Antibody recognition of a T9SS sorting domain

The target is a T9SS type A sorting domain-containing protein from Emticicia sp. CRIBPO, and the sequence used may be just one domain of it. Its site consists of strands and loops, with a helical stretch nearby.

Target sequence: DYSKTETILIDAQSIQWVSLYPNPVTDYFALKADESMVIRRVDIYDQKGNLVLSTQEKPFTRINVEKLNAGIYQVKVTGNEGEISIQRMVKK

Starting antibody Fv: VH: QVQLQQSGSEMARPGASVKLPCKASGDLLSNDNFHWVKQRHGHGPEWIGNILLNFDNANYAEKFKNKVTLTVDRSSRTVYMHLSRLTSEDSAVYYCTRLDQASGKDYWGQGTSLTVSS VL: DILMTQTPLSLPVSLGDQASISCRSSQNLQLFLWGRSLEWYLQRPGQSPKLLIYKASNRASGVPDRFSGSGSGTDFTLKISRVEAEDLGIYYCFQTFDLPYTFGGGTKLEIK

Here is the predicted structure of the unmutated complex.
């Protein structure tokens, strides 16, 4: 029920060009972009829509989320050419 | 409820630096996100940057990267905006704000009027 | 950066008129977390901005129901059904979808 409502409120599926792992995450996660894509920034939002982490610090292979409370987060990954990928992250 | 207390007026000479406080009171969350906005007289507001209380980084609009540094003192619940190498172009009202997009609540300081003159 | 373009720059009205203010973004403000990250503020002279509308269409607490927001994608509208004297001032749209956050250029609502 809630998952269907959340899906409807997100824009039509964009082509995913980045993978987020592990998910669920405990302390750190990594992003891997498609070969032709370069990640510029990562922004993490809590389920209320508040920005809780924003970083441009490379490499994006060890993003520290230790201080985040357990819960569901939306991760917005922005590429060099303005590409957007939105990923759901479960923090343990 | 959150209240943001700023100094009312600040004066500085060209070439100097200033440190503008924004003291937060009320319900603060560890994930609070504080923003600063510049508004010159007769002009629209400009977003300067933000600082997240719980993380050791800040984000800046490009034009302010080499002008502004944002810091936080968690013990005094005060966010500071440091402005360096002041010129008359820095004379403006500076607002601190906590934006709460989820609940539709915004909290704005009353603004600090900075005057840079010899 | 996302450019926000407002029209008109000045909107003269008589009290009681309807008013309509437009805001266009240079990028799609995608539906994200229950809404589009587009806000409307009113700034009266000598005051800080005051939030009217968030997520494109939700009224902030204490804002009269004569204010309504609509739009999606890149095109957004603020409407005031019956302008009152307290509504005069400068209206700004503001996107909080992508850093750096950016304001529109403003629309001054003023008496004819």
């Amino acid at each position: 029920d809630y998952s269907k409502t959340e899906t409807i409120l997100i824009d039509a599926q964009s082509i995913q060009w980045v993978s987020l792992y592990p998910n669920p995450v405990t302390d750190y996660f990594a992003l891997k972009a498609d070969e032709s894509m370069v990640i510029r920034r990562v922004d993490i939002y809590d389920q209320k829509g508040n920005l809780v982490l924003s970083t441009q610090e490379k490499p994006f292979t060890r993003i520290n989320v230790e201080k985040l409370n357990a819960g569901i987060y939306q991760v917005k990954v922005t590429g060099n050419e303005g590409e957007i990928s939105i990923q759901r992250m479960v923090k343990k | 409820q959150v209240q943001l207390q700023q100094s009312g007026s600040e004066m500085a000479r060209p070439g100097a630096s200033v440190k503008l406080p924004c003291k937060a009171s009320g319900d603060l969350l560890s994930n609070d996100n504080f923003h600063w906005v510049k508004q010159r007289h007769g002009h629209g507001p400009e977003w300067i940057g933000n600082i997240l209380l719980n993380f050791d980084n800040a984000n800046y609009a490009e034009k302010f990267k080499n002008k502004v540094t944002l810091t936080v003192d968690r013990s005094s619940r005060t966010v500071y905006m440091h402005l360096s190498r002041l010129t008359s172009e820095d004379s403006a009202v500076y607002y601190c704000t906590r934006l709460d997009q989820a609940s539709g609540k915004d909290y704005w300081g009353q603004g600090t009027s900075l005057t840079v003159s010899s | 950066d996302i450019l926000m373009t407002q029209t008109p720059l000045s909107l003269p009205v008589s009290l009681g008129d309807q008013a309509s203010i437009s805001c266009r973004s240079s990028q799609n403000l995608q539906l994200f977390l229950w809404g589009r990250s587009l806000e409307w503020y009113l700034q009266r002279p000598g005051q800080s901005p005051k939030l009217l509308i968030y997520k494109a269409s939700n009224r902030a607490s204490g804002v009269p129901d004569r204010f309504s927001g609509s739009g999606s994608g890149t095109d957004f509208t603020l409407k005031i059904s019956r302008v009152e004297a307290e509504d005069l001032g400068i209206y700004y749209c503001f996107q909080t979808f992508d850093l750096p956050y950016t304001f529109g250029g403003g629309t001054k609502l003023e008496i004819k």

Numbering runs sequentially along each chain, without an antibody scheme. All structures and binding changes here are computed, and none is confirmed by measurement.

At the start, heavy CDR-H2 covers target V52, L53, K67 and L68. Light CDR-L1 rests on target Y45, Q74 and I86, while light CDR-L3 makes polar contacts with target R41 and K76. Each candidate is built on and compared with the working design, the best so far.

Heavy D100S + light F32Y + light Y101F is predicted to bind far worse. Heavy D100 and light Y101 only graze the target, but light F32 lies against target Y45, Q74 and I86, where an added hydroxyl may be hard to accommodate. The candidate cannot be placed reliably, so this remains an inference.

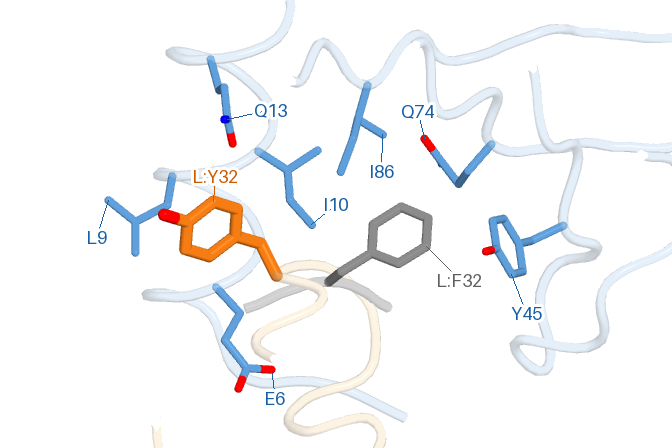
Light F32Y near target Y45, Q74 and I86, with the old side chain gray, the new one orange and target residues blue. Only one of the repeated predictions is pictured each time, with dashes for its possible hydrogen bonds; the description keeps to bonds found in a majority of the models.

Heavy N31Y + heavy N33F + light D98Y is strongly disfavored by the calculation. Aromatic rings replace small asparagines beside target V52 and L51, and light D98 gives up the charge that pairs with target R41. Crowding or the missing salt bridge could be responsible, but the pose is uncertain.

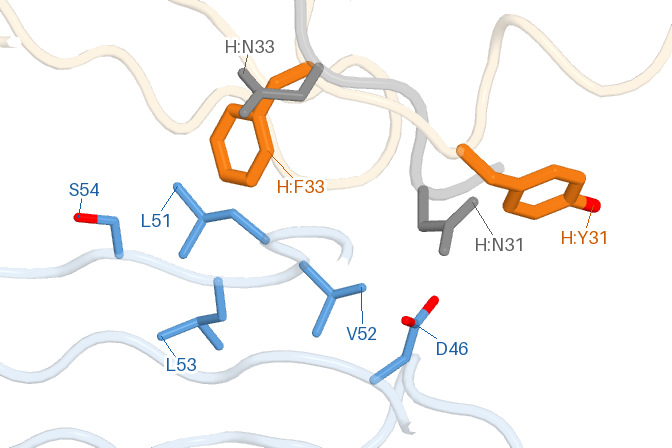
Heavy N31Y + N33F near target L51, V52 and L53, overlaid on the earlier pose.

For heavy L52Y + light F97D, the predicted effect is sharply negative. Heavy L52 sits on target V52 and L53, and light F97 bonds to target K76 through its backbone. Both replacements add polarity, perhaps at a cost in desolvation, though no dependable model emerges.

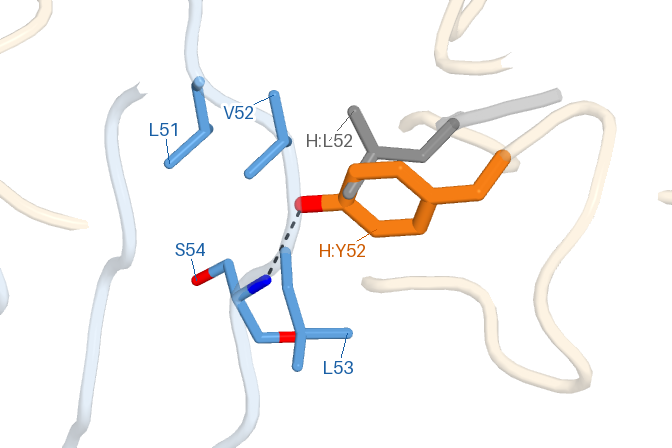
Heavy L52Y beside target L51 through S54.

Light Q30Y + light L99S is predicted to impair binding. Light Q30 brushes target I84 and I86, and the backbone of light L99 bonds to target R41, which serine could in principle also do. With the new pose unresolved, the contacts do not explain the loss.

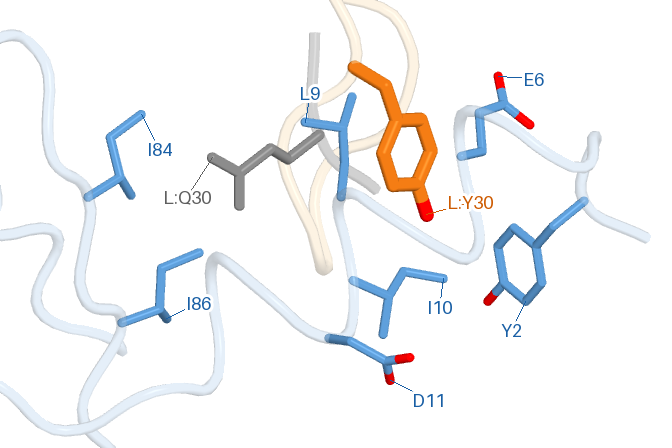
Light Q30Y near target Y2, E6, L9, I10, I84 and I86.

Heavy L52F + light L99A is favored by the calculation and becomes the working design. The phenylalanine extends the contact on target V52 and L53 to L51 and S54. Light A99 touches target R41 in place of the former backbone hydrogen bond. As the pose shifts, heavy N59 bonds to the backbone of target S54, and light F97 meets target I84. Broader nonpolar coverage may help, although the changes share the credit.

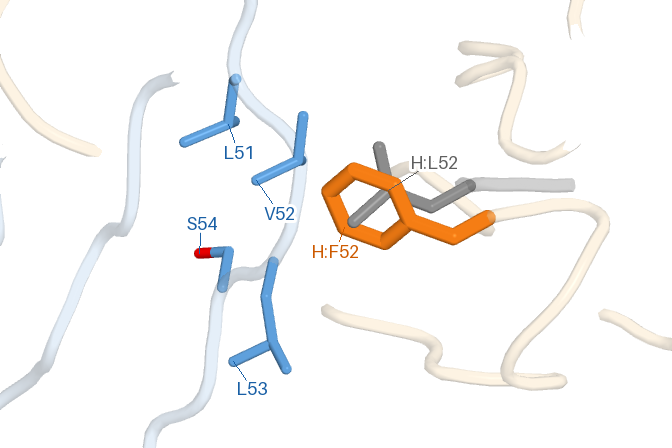
Heavy L52F beside target L51, V52, L53 and S54.

Light F32M + light Y101I is far inferior by the score and yields no trustworthy pose. The two original rings only skim target I86 and L51, respectively, so lost contacts hardly account for the drop. They may instead support the antibody's loops.

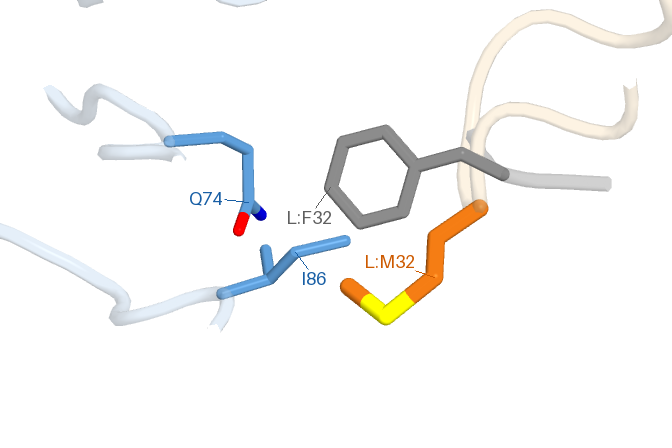
Light F32M near target Q74 and I86.

Heavy F52W + heavy F55N is predicted to impair binding severely, and the arrangement becomes uncertain. Tryptophan may be too bulky for the stretch from target L51 to S54. Asparagine, meanwhile, removes the ring covering target L53, K67 and L68, a surface of leucines and lysine methylenes suited to a hydrophobic partner.

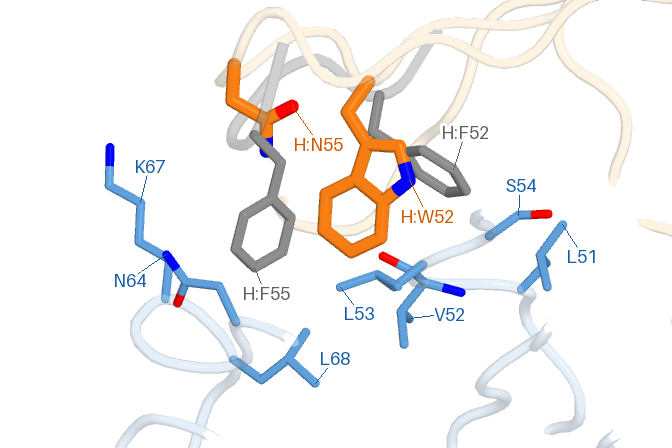
Heavy F52W + F55N near target L53, K67 and L68, overlaid on the earlier pose.

The calculation strongly disfavors heavy N31S + light D98K. In the working design, heavy N31 bonds to the backbone of target V52, and light D98 pairs with target R40 despite the like charge of target D43 nearby. Serine may fall short of that backbone, and lysine would face a repelling arginine, though the candidate's placement is unreliable.

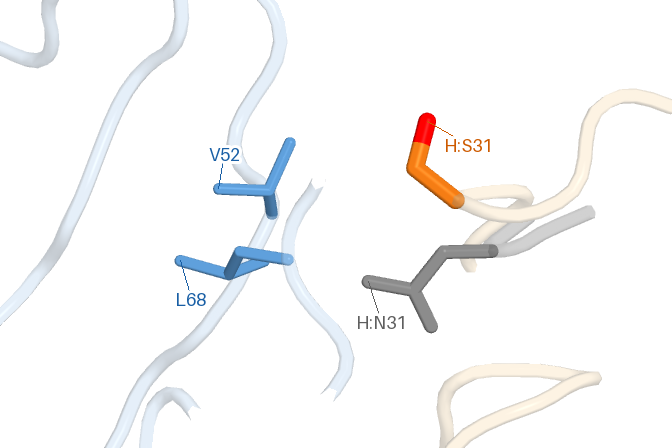
Heavy N31S near target V52 and L68, overlaid on the earlier pose.

Light L31D + light R36P is predicted to bind much worse. Light L31 has no consistent target contact, and light R36 only grazes target E6. Neither explains the result, and no clear pose is found. A new charge or a rigid proline might disturb CDR-L1.

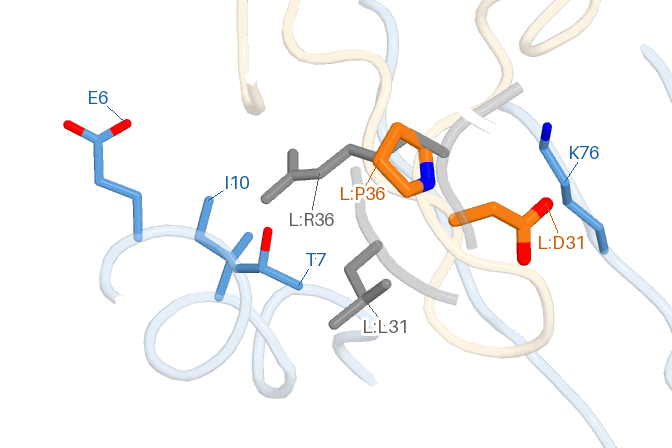
Light L31D + R36P near target E6, I10 and K76, overlaid on the earlier pose.

The predicted effect of heavy A102K + light R36K + light Y101F is strongly negative. The light positions are peripheral, whereas heavy A102 nestles against target K48 and G49. A long cation there could bring crowding and repulsion, but the model is too uncertain to show either.

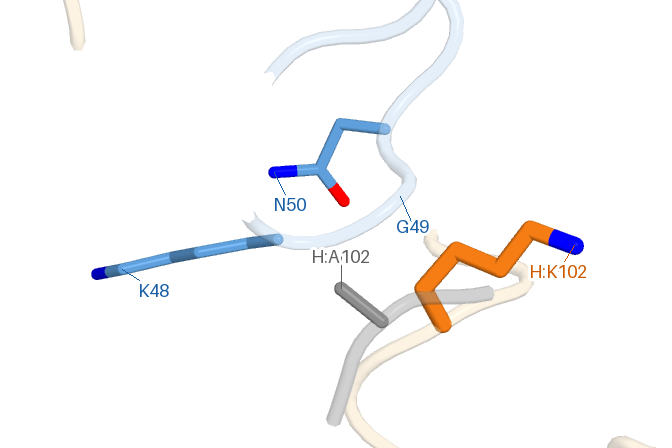
Heavy A102K beside target K48, G49 and N50.

Heavy F52I + heavy N54Q is predicted to improve binding, and both changes are carried forward. Isoleucine keeps target L51, V52 and L53 while releasing S54, so a ring appears unnecessary here. Heavy N54 merely rested on target K67, whereas the longer glutamine bonds to its backbone and reaches target L68. The pose shifts again: heavy F55 gains target V65, heavy N59 bonds to target R41, light F32 meets target K76, and light D98 moves clear of target D43. The benefit may lie in this overall reseating.

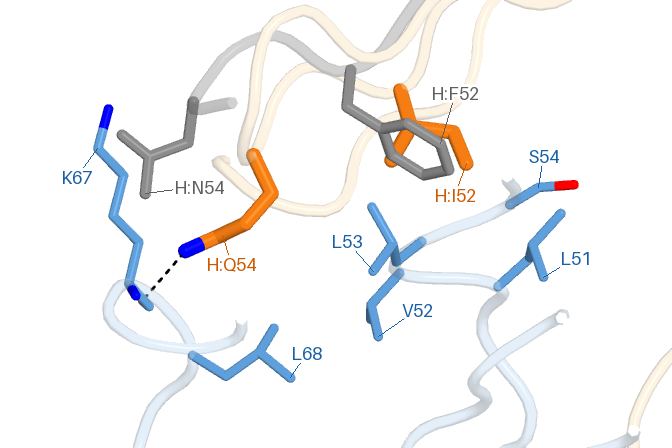
Heavy F52I + N54Q with target L51, V52, L53, K67 and L68.

Light S57T + light D98G is heavily disfavored by the calculation and has no well-defined pose. Light S57 makes no lasting target contact, so the likelier cause is glycine, which removes the salt bridge to target R40 and may loosen CDR-L3.

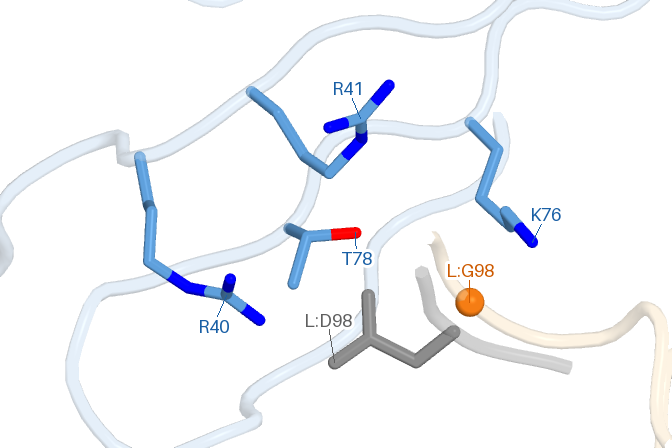
Light D98G near target R40, R41 and K76.

Light Q30Y + light W34I + light R36N is superior by the score and becomes the working design. Where light Q30 skimmed target Q13 and I84, tyrosine lies across target Y2, E6, L9 and I10, and its backbone bonds to target Q13. Light I34 keeps target Y45 but gives up the tryptophan's contacts with G49 and Q74. Light N36 grazes target E6, which the arginine did not steadily reach. Light N28 gains target L9, and light L31 settles on target Y45 and K76 as light F32 leaves K76. The helix's nonpolar face plausibly suits a broad ring. Yet Q30Y was disfavored alongside L99S, so its value seems to depend on its surroundings.

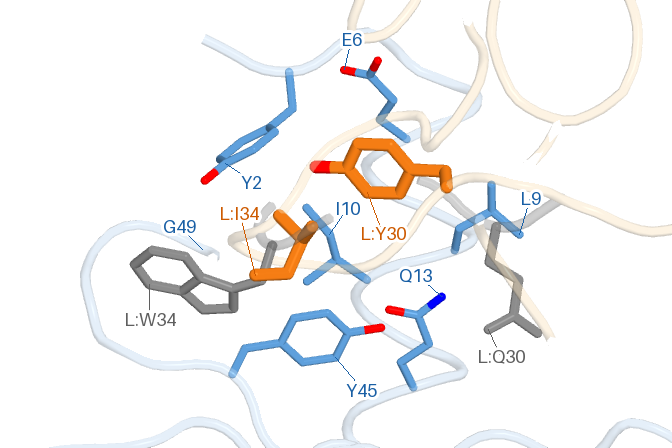
Light W34I + Q30Y with target Y2, E6, L9, I10, Q13 and Y45.

Heavy N33I + heavy S103T is predicted to bind far worse. Isoleucine makes fuller contact with target L51 than asparagine did, and heavy position 103 still has no steady partner. Heavy I52 gains target S54 and light I34 gains target G49, while heavy N57 loses target L53. These modest shifts do not explain so large a decline.

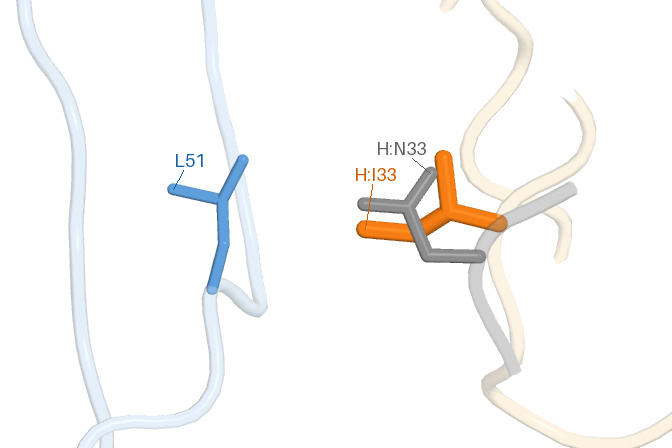
Heavy N33I beside target L51.

Heavy D100V + light L31E + light L33Y is markedly inferior by the score, and its pose cannot be established. Heavy D100 only brushes target N50, but light L31 now sits among target Y45, K76 and I86, and light L33 touches target Q74. Partly burying glutamate may cost more than the nearby lysine repays, and tyrosine may add crowding.

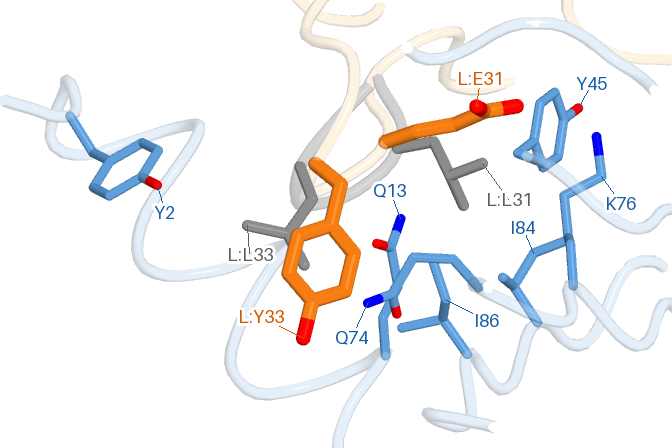
Light L31E + L33Y near target Y45, Q74, K76 and I86, overlaid on the earlier pose.

For heavy Q54N + light Y30L + light I34F, the predicted effect is strongly negative. Heavy N54 still contacts target K67, but hydrogen-bonds through its own backbone rather than to the target's. Light L30 retains target E6 and L9 while losing Y2, I10 and the bond to Q13. Light F34 spreads from target Y45 to Q47, K48, G49 and Q74, and heavy N57 loses target L53. The added contacts apparently fail to offset the losses, perhaps chiefly those on the helix.

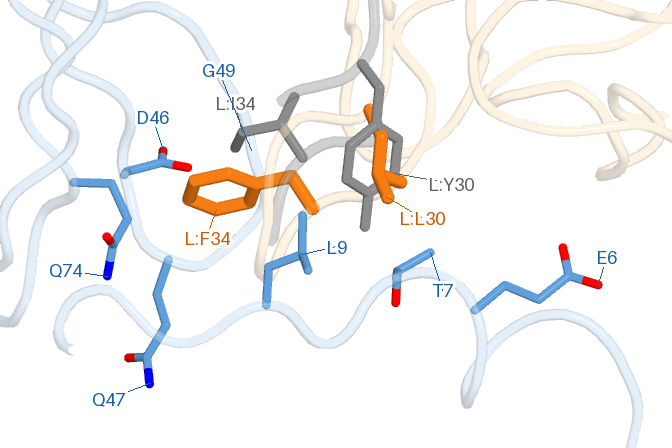
Light Y30L + I34F with target E6, L9, Q47, G49 and Q74.

The best design carries heavy L52I + N54Q and light Q30Y + W34I + R36N + L99A. It is predicted to bind far better than the start, with a confidently modelled interface.

Its sequence: VH: QVQLQQSGSEMARPGASVKLPCKASGDLLSNDNFHWVKQRHGHGPEWIGNIILQFDNANYAEKFKNKVTLTVDRSSRTVYMHLSRLTSEDSAVYYCTRLDQASGKDYWGQGTSLTVSS VL: DILMTQTPLSLPVSLGDQASISCRSSQNLYLFLIGNSLEWYLQRPGQSPKLLIYKASNRASGVPDRFSGSGSGTDFTLKISRVEAEDLGIYYCFQTFDAPYTFGGGTKLEIK

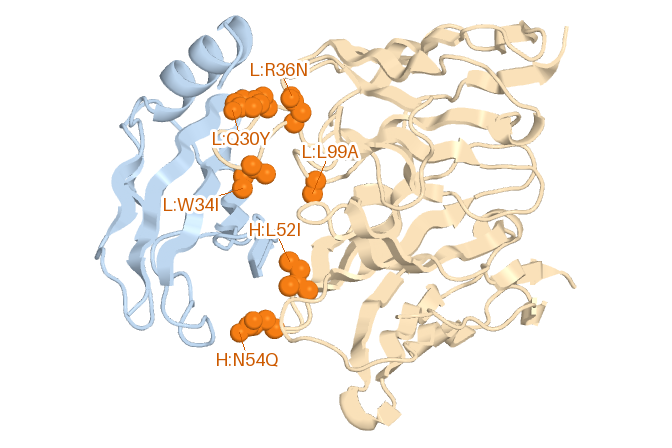
The final complex, with the target pale blue, the antibody pale orange and side chains that differ from the start as orange spheres.

On the heavy chain, the predictions favor a moderately sized hydrophobe at 52 against target L51 to L53, phenylalanine at 55 over target L53, V65, K67 and L68, and a small residue at 102 beside target K48. Amides supply hydrogen bonds to the target backbone: Q54 to K67, and N57 and N59 to S54.

On the light chain, they favor aromatic Y30 and F32 against the target helix, with aliphatic L31, L33 and I34 around target Y45 and Q74. Light F97 covers target I84, and acidic light D98 pairs with target R40, even though target D43 is again close in the best design.

The predictions discourage removing that acid, adding charge at light 31 or heavy 102, putting tyrosine or tryptophan at heavy 52, and assuming that more contact is always better. Because every candidate combines changes, these preferences are inferences from combinations, and none is established for a single residue.